Student: A tryptophan sits at one end of a largely hydrophobic patch of strands on this target, the (S)-ureidoglycine aminohydrolase cupin domain-containing protein from Mycobacteriales.

The target sequence is: MTHIPAPAEMEPTPIVGATILSGEPKAAGSILYSTPDGRGTVGLFSCTPGKFRFTLEAEEFTHLLAGHIVIETDAGETIDATAGDTYILPAGQSMLIDIRETITDVYLSWSDA

The starting minibinder, of 86 residues, is: DEEEELQAIFFELLVAAFSVLEELYKEYKDEKEKPDDDDDVEDLKRRLKILLAMIEILFEFAKENGFEVDEKFIDFFRSVREDVQQ

In silico complex, binder last:
Amino acid sequence: MTHIPAPAEMEPTPIVGATILSGEPKAAGSILYSTPDGRGTVGLFSCTPGKFRFTLEAEEFTHLLAGHIVIETDAGETIDATAGDTYILPAGQSMLIDIRETITDVYLSWSDA
Amino acid sequence: DEEEELQAIFFELLVAAFSVLEELYKEYKDEKEKPDDDDDVEDLKRRLKILLAMIEILFEFAKENGFEVDEKFIDFFRSVREDVQQ
């Protein structure tokens, strides 16, 4: 049984540090919880179709709730995910993000800093 | 209804995180039994520590929202953390 979450409060958000390669991807997000020290975050993220290059500043555990995304990391790893799939993205690697169908995901972000 | 959907999102994320923890921990135990694979064991250990830290964030999130976490998740988490810490 797959749960399709109702949007929590989602606000349009810039894709910080992204280089748009094609399309007009539009991101939105909602921070659901942040640790007191600011190192950990639980959030929701949504993004419409497009292709862009992006680098994460923190490790991210992502569980995809809807859509279709393909990710190629600079380390040569390829992720092709749809609803129900889970993946972990490393901090500090540039990635090619190809959103093929509008995604919604829930994520955990963790920074050792 | 909004709270019910957030709880469903949380539970789905919790189950996903523990599925990954279980798989990674199994790999760690398997690699630990091999002689001469210290580099692989240390990489798996590092990845486990990161995932354990992420799961602690989930427990904090649950506490802040009043979401209950089945004791079986907590017991397994503690078992893995204890084994990974030397």

How do they meet?

Tutor: All structures and binding outcomes here are computed, not measured. Two binder helices lie across the strands. The first covers target F61, H63 and V106, while the second reaches target Y33 and that tryptophan, W110.

Student: Do L13F and A53N together leave predicted binding increased, decreased or unchanged?

Tutor: Increased, so this mutant becomes the running best. In the first helix, F13 keeps leucine's contacts with target F61, V106 and L108 and adds H63 and Y107. Binder E12 gains a hydrogen bond to target H63, while binder A16 loses target F61. In the second helix, N53 rests against target W110 as alanine does. The larger ring plausibly fills the site better, but neither replacement is tested alone.

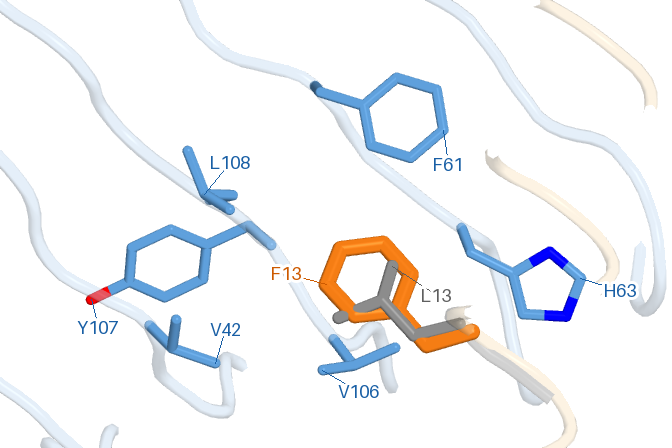
L13F is shown among target V42, F61, H63, V106, Y107 and L108, with the old side chain gray, the new one orange and the target's residues blue. The close-ups each come from a single predicted structure, whose polar contacts are dashed; some don't hold up in repeat predictions, and the text doesn't count them.

Student: If F61M goes into the binder's second helix, is the modelled complex more or less stable?

Tutor: More stable, and M61 is kept. It retains target Y33 and V42 but gives up L32, and binder F13 now reaches V42 too. A flexible methionine may settle here more easily than a rigid ring.

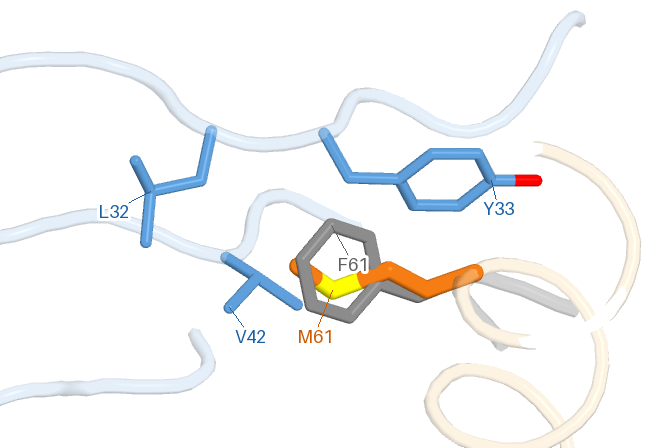
Binder F61M is shown beside target L32, Y33 and V42.

Student: Is the predicted effect of K34N on affinity positive, negative or null?

Tutor: Null, so K34 stays. Neither side chain makes a lasting target contact from this binder loop.

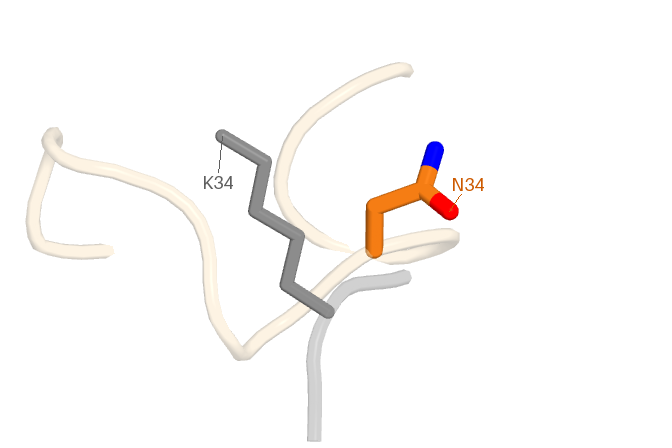
K34N is shown with no target residue close enough to draw.

Student: Do E60R and E64D bring stronger predicted binding than the running best?

Tutor: No; binding matches it, and neither is kept. Both second-helix positions still lie against target Y33, but the hydrogen bond to it passes from binder position 60 to 64. One change may offset the other.

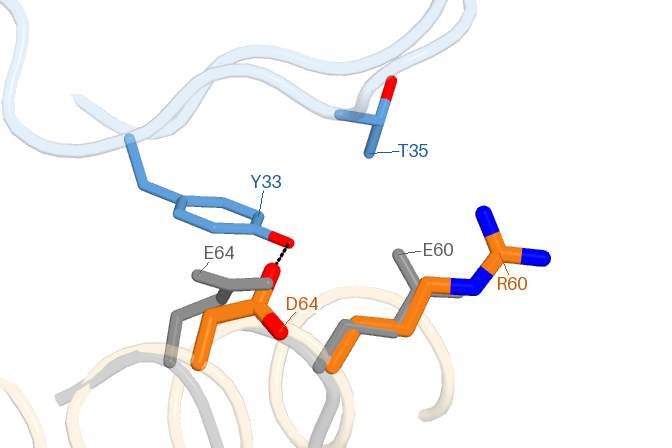
E60R and E64D are shown with target Y33 and T35.

Student: Is E2N a gain or a loss for computed binding?

Tutor: Seemingly a wash, so E2 remains. At the start of the first helix, neither residue holds a steady contact with the target.

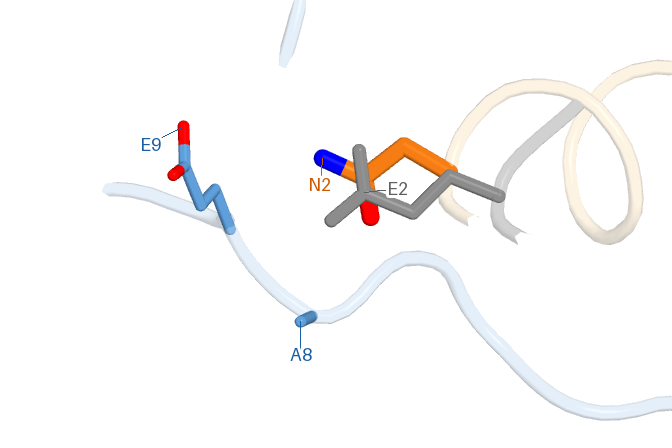
E2N is shown near target A8 and E9.

Student: Is it correct that the mutant with E12V and E60W is predicted to outperform the running best?

Tutor: No, it underperforms and is dropped. V12 loses the hydrogen bond to target H63 and only grazes H63 and L65. W60 leaves target Y33 for T35, and binder E64 takes over the bond to Y33. Binder A16 and M54 also lose target T86 and W110, respectively. Removing either glutamate could account for the decline.

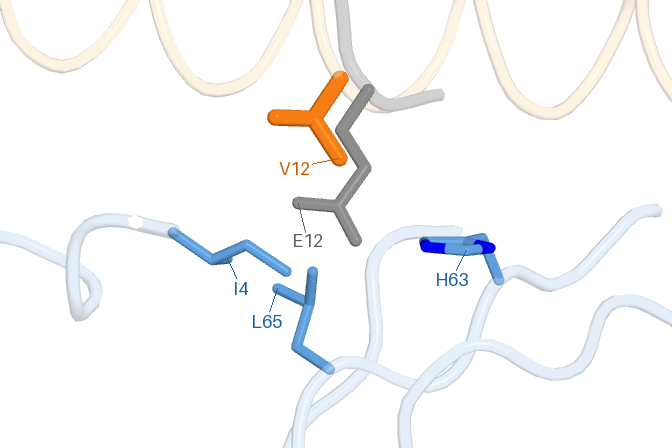
E12V is shown with target I4, H63 and L65.

Student: How would you classify the predicted effect of E60I alone on binding?

Tutor: Greatly decreased, so E60 stays. Glutamate lies against target Y33 and hydrogen-bonds to it, whereas isoleucine hardly reaches it. Binder E64 again picks up the bond, without rescuing the mutant. Since arginine is tolerated alongside E64D, position 60 may need a long, polar side chain more than a particular charge.

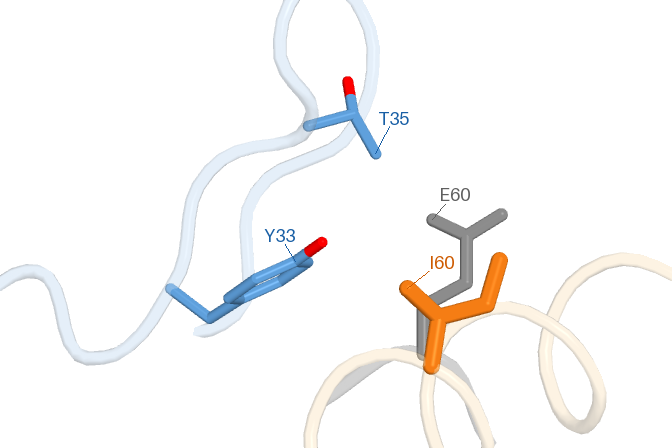
E60I is shown beside target Y33 and T35.

Student: With M61L in the binder, is the complex expected to be more or less stable?

Tutor: Much less stable, so M61 remains. Leucine still meets target Y33 and V42, and binder I9 gains target L65. However, binder F13 loses target V42, and binder M54 loses target W110. Methionine beats both leucine and phenylalanine, which suggests that an unbranched chain lets the helices seat better.

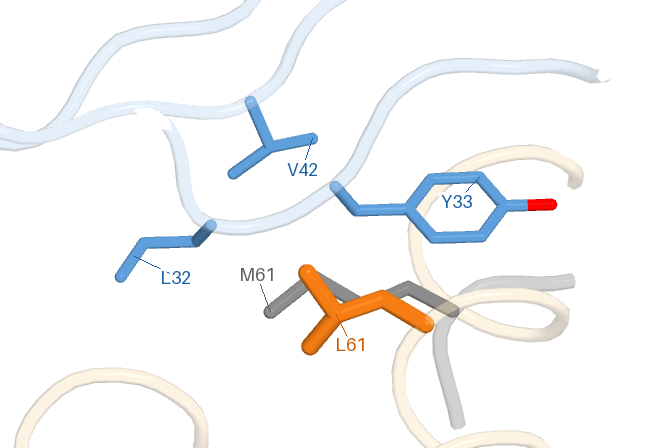
M61L is shown with target L32, Y33 and V42.

Student: Is the effect of I57V on modelled affinity positive, negative or null?

Tutor: Positive, and V57 joins the running best. From the second helix, valine touches the same target residues as isoleucine: Y33, T35, L108 and W110. Elsewhere, binder A16 loses target T86. These contacts don't explain the gain, though one less methyl group might ease a tight fit.

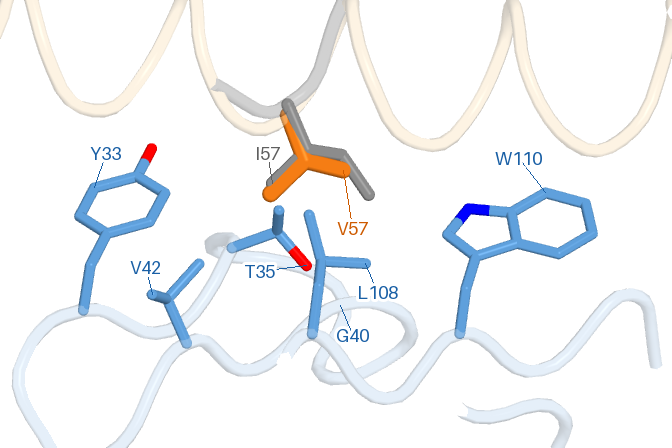
I57V is shown among target Y33, T35, G40, V42, L108 and W110.

Student: Do F13Y and E60D strengthen predicted binding?

Tutor: No, it weakens sharply, and both are discarded. Y13 hydrogen-bonds to the backbone of target F61 and L108 but loses V42. D60 still lies against target Y33. Binder A16 regains target T86, while binder I9 and L51 lose target L44 and F61, respectively. Burying a hydroxyl may cost more than its bonds repay, although the shorter aspartate could also contribute.

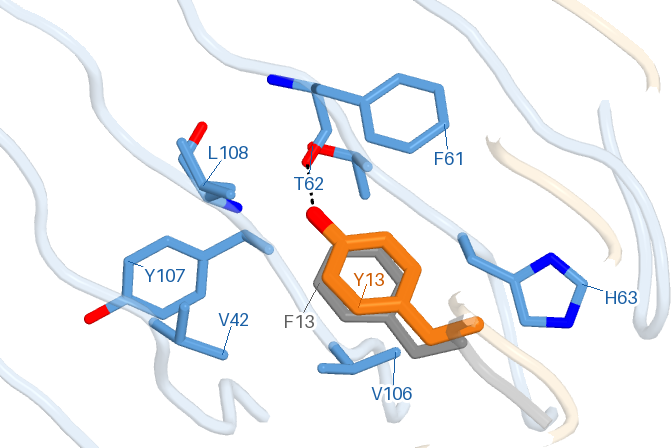
F13Y is shown among target V42, F61, T62, H63, V106, Y107 and L108.

Student: Would you call I50T with N65Y a gain or a loss in the predictions?

Tutor: Seemingly a gain, and both are carried forward. In the running best, neither second-helix position has a lasting target contact. Y65 now rests on target I4 and L32 and hydrogen-bonds to the L32 backbone, while T50 only brushes target E59, W110 and D112. Binder I9 loses target L44. The tyrosine plausibly extends the interface, but its share cannot be separated from the threonine's.

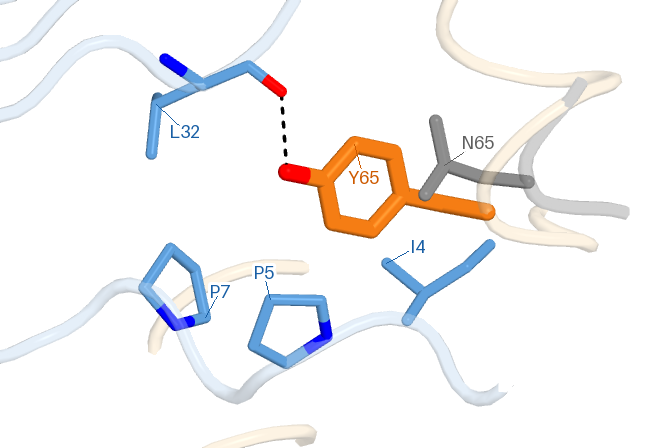
N65Y is shown with target I4, P5, P7 and L32.

Student: Is it fair to say that E12K with V20I beats the running best in computed binding?

Tutor: No, it falls short, and neither is kept. K12 gives up the hydrogen bond to target H63 and merely skims H63 and L65. Further along the first helix, I20 meets target F61 as valine does, but binder L51 loses that ring. Both mutants lacking E12 fare worse, hinting that its bond matters, though each carries a second replacement.

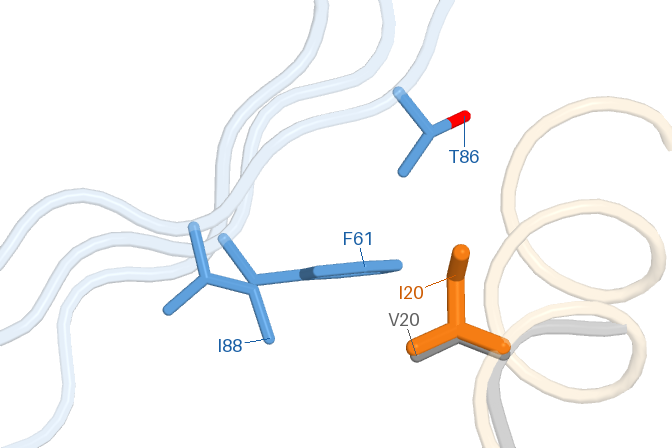
V20I is shown beside target F61, T86 and I88.

Student: Does L58V leave expected binding increased, decreased or unchanged?

Tutor: Unchanged, so L58 stays. Leucine reaches target L108 from the second helix, and the shorter valine scarcely does. That contact apparently contributes little.

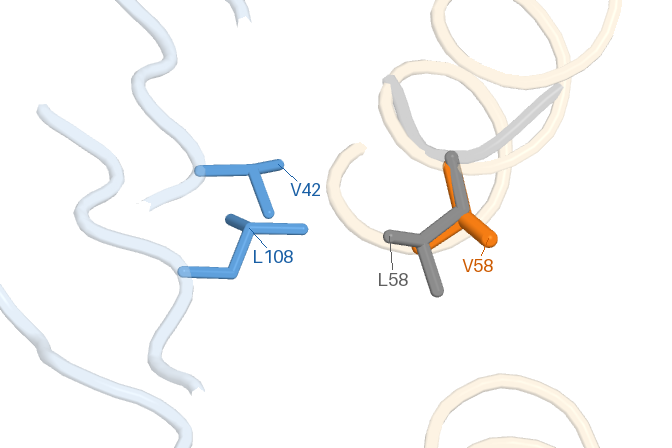
L58V is shown near target V42 and L108.

Student: If E33A and E64Q go into the binder, is the modelled complex more or less stable?

Tutor: About equally stable, and neither is adopted. Binder position 33, in the first helix, has no regular target partner either way. Q64 lies against target Y33 as glutamate does, so the charge there seems dispensable.

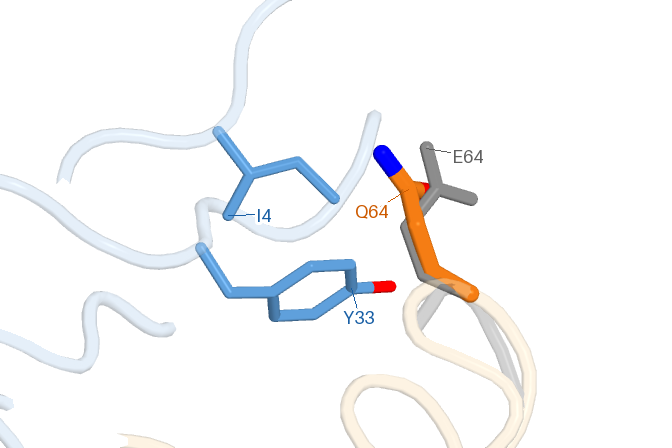
E64Q is shown with target I4 and Y33.

Student: Does E5Q have a positive, negative or null effect on predicted affinity?

Tutor: Null, so E5 remains. This first-helix position trades a glancing touch on target A8 for contact with target H3, probably too peripheral to matter.

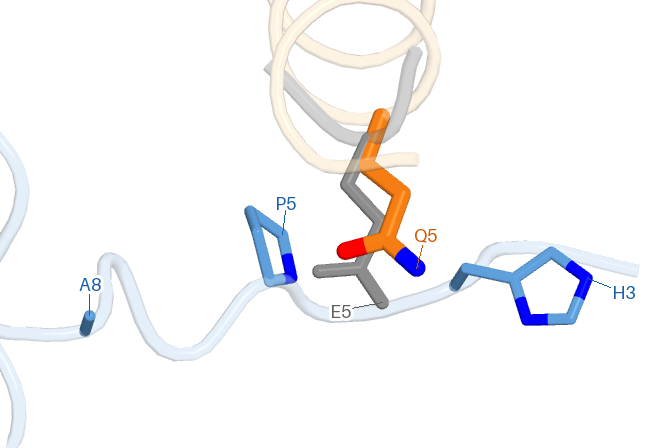
E5Q is shown near target H3, P5 and A8.

Student: Do K45Q and L51M bring about stronger computed binding?

Tutor: No; it matches the running best, which stands. Both sit in the second helix. Position 45 makes no steady target contact before or after, and methionine takes over leucine's hydrophobic contact with target F61.

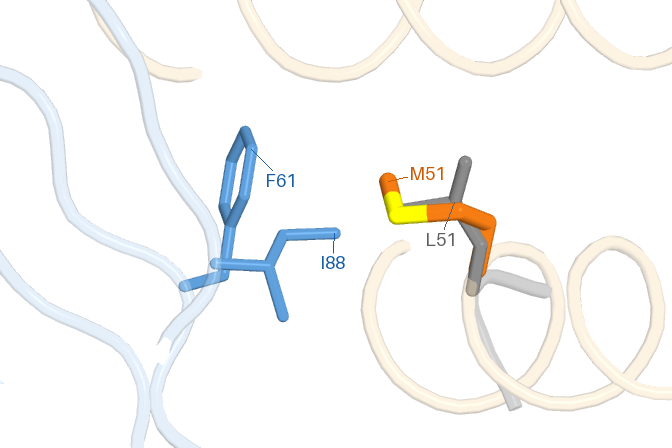
L51M is shown beside target F61 and I88.

Student: And is V20A with L51M a predicted gain or loss?

Tutor: Seemingly neither, so V20 and L51 stay. Both new side chains still touch target F61, suggesting that this edge of the site accepts some variation in nonpolar size and shape.

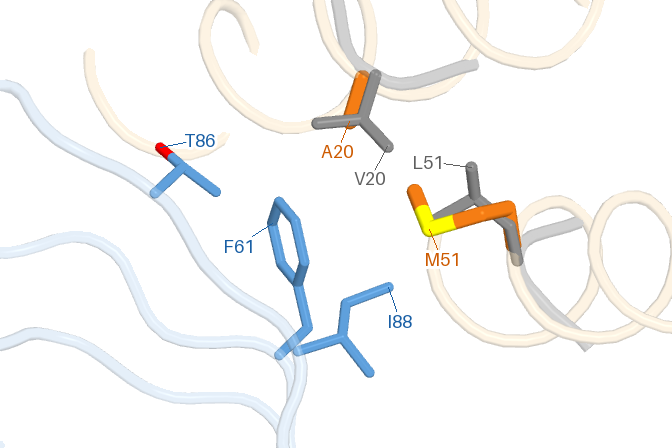
V20A and L51M are shown with target F61, T86 and I88.

Student: Is the mutant with F13Y and L58Y expected to outperform the running best?

Tutor: No, it underperforms by a wide margin and is set aside. Y13 again bonds to the backbone of target F61 and L108, this time losing Y107. Y58 makes only slight contact with target L108, where leucine sits against it. Both mutants containing F13Y fall steeply, which casts suspicion on the hydroxyl, though neither isolates it.

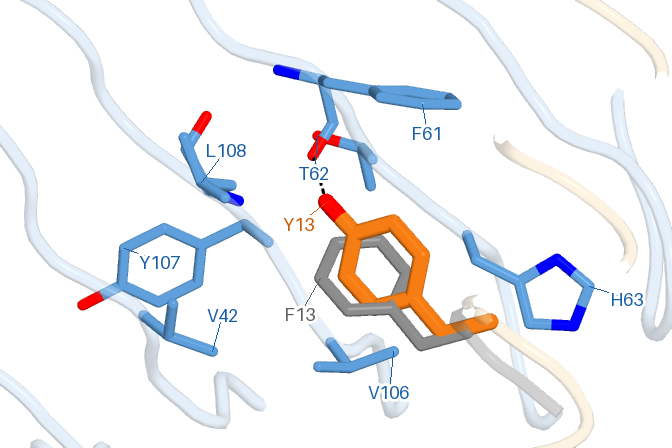
F13Y is shown with target V42, F61, T62, H63, V106, Y107 and L108.

Student: Which design comes out best overall?

Tutor: The one carrying L13F, I50T, A53N, I57V, F61M and N65Y. Its predicted binding is far better than the starting design's, and its interface is modelled with confidence.

Its sequence is: DEEEELQAIFFEFLVAAFSVLEELYKEYKDEKEKPDDDDDVEDLKRRLKTLLNMIEVLFEMAKEYGFEVDEKFIDFFRSVREDVQQ

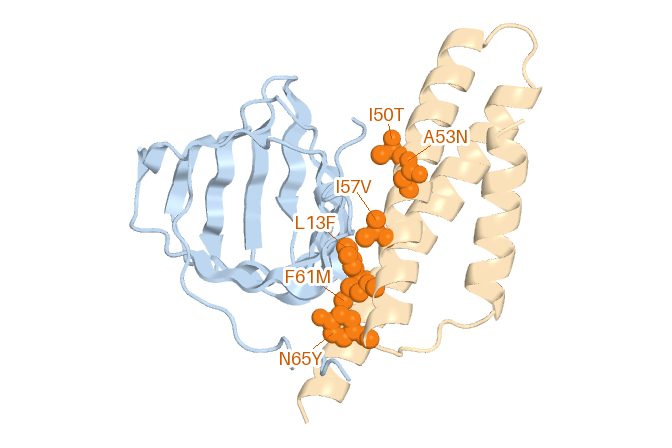
The whole final complex is shown with the target pale blue, the binder pale orange and the side chains that differ from the start as orange spheres.

Student: So what does this target want from a binder?

Tutor: The predictions favor a hydrophobic center with polar partners at its rim. Binder F13 covers target F61, H63, V106, Y107 and L108, while binder M54 spans target F61 to W110. The clearest evidence, from single replacements, supports a small valine at binder position 57 and a flexible methionine at 61.

At the rim, they favor binder E60 against target Y33 and, less certainly, binder E12 bonded to target H63 and binder Y65 on target I4 and L32. Support for F13 and Y65 comes from paired replacements. Binder positions 20, 51, 58 and 64 tolerate some modest changes.

The predictions argue against isoleucine at binder position 60, leucine at 61 and probably tyrosine at 13, where extra hydrogen bonds accompany much weaker computed binding.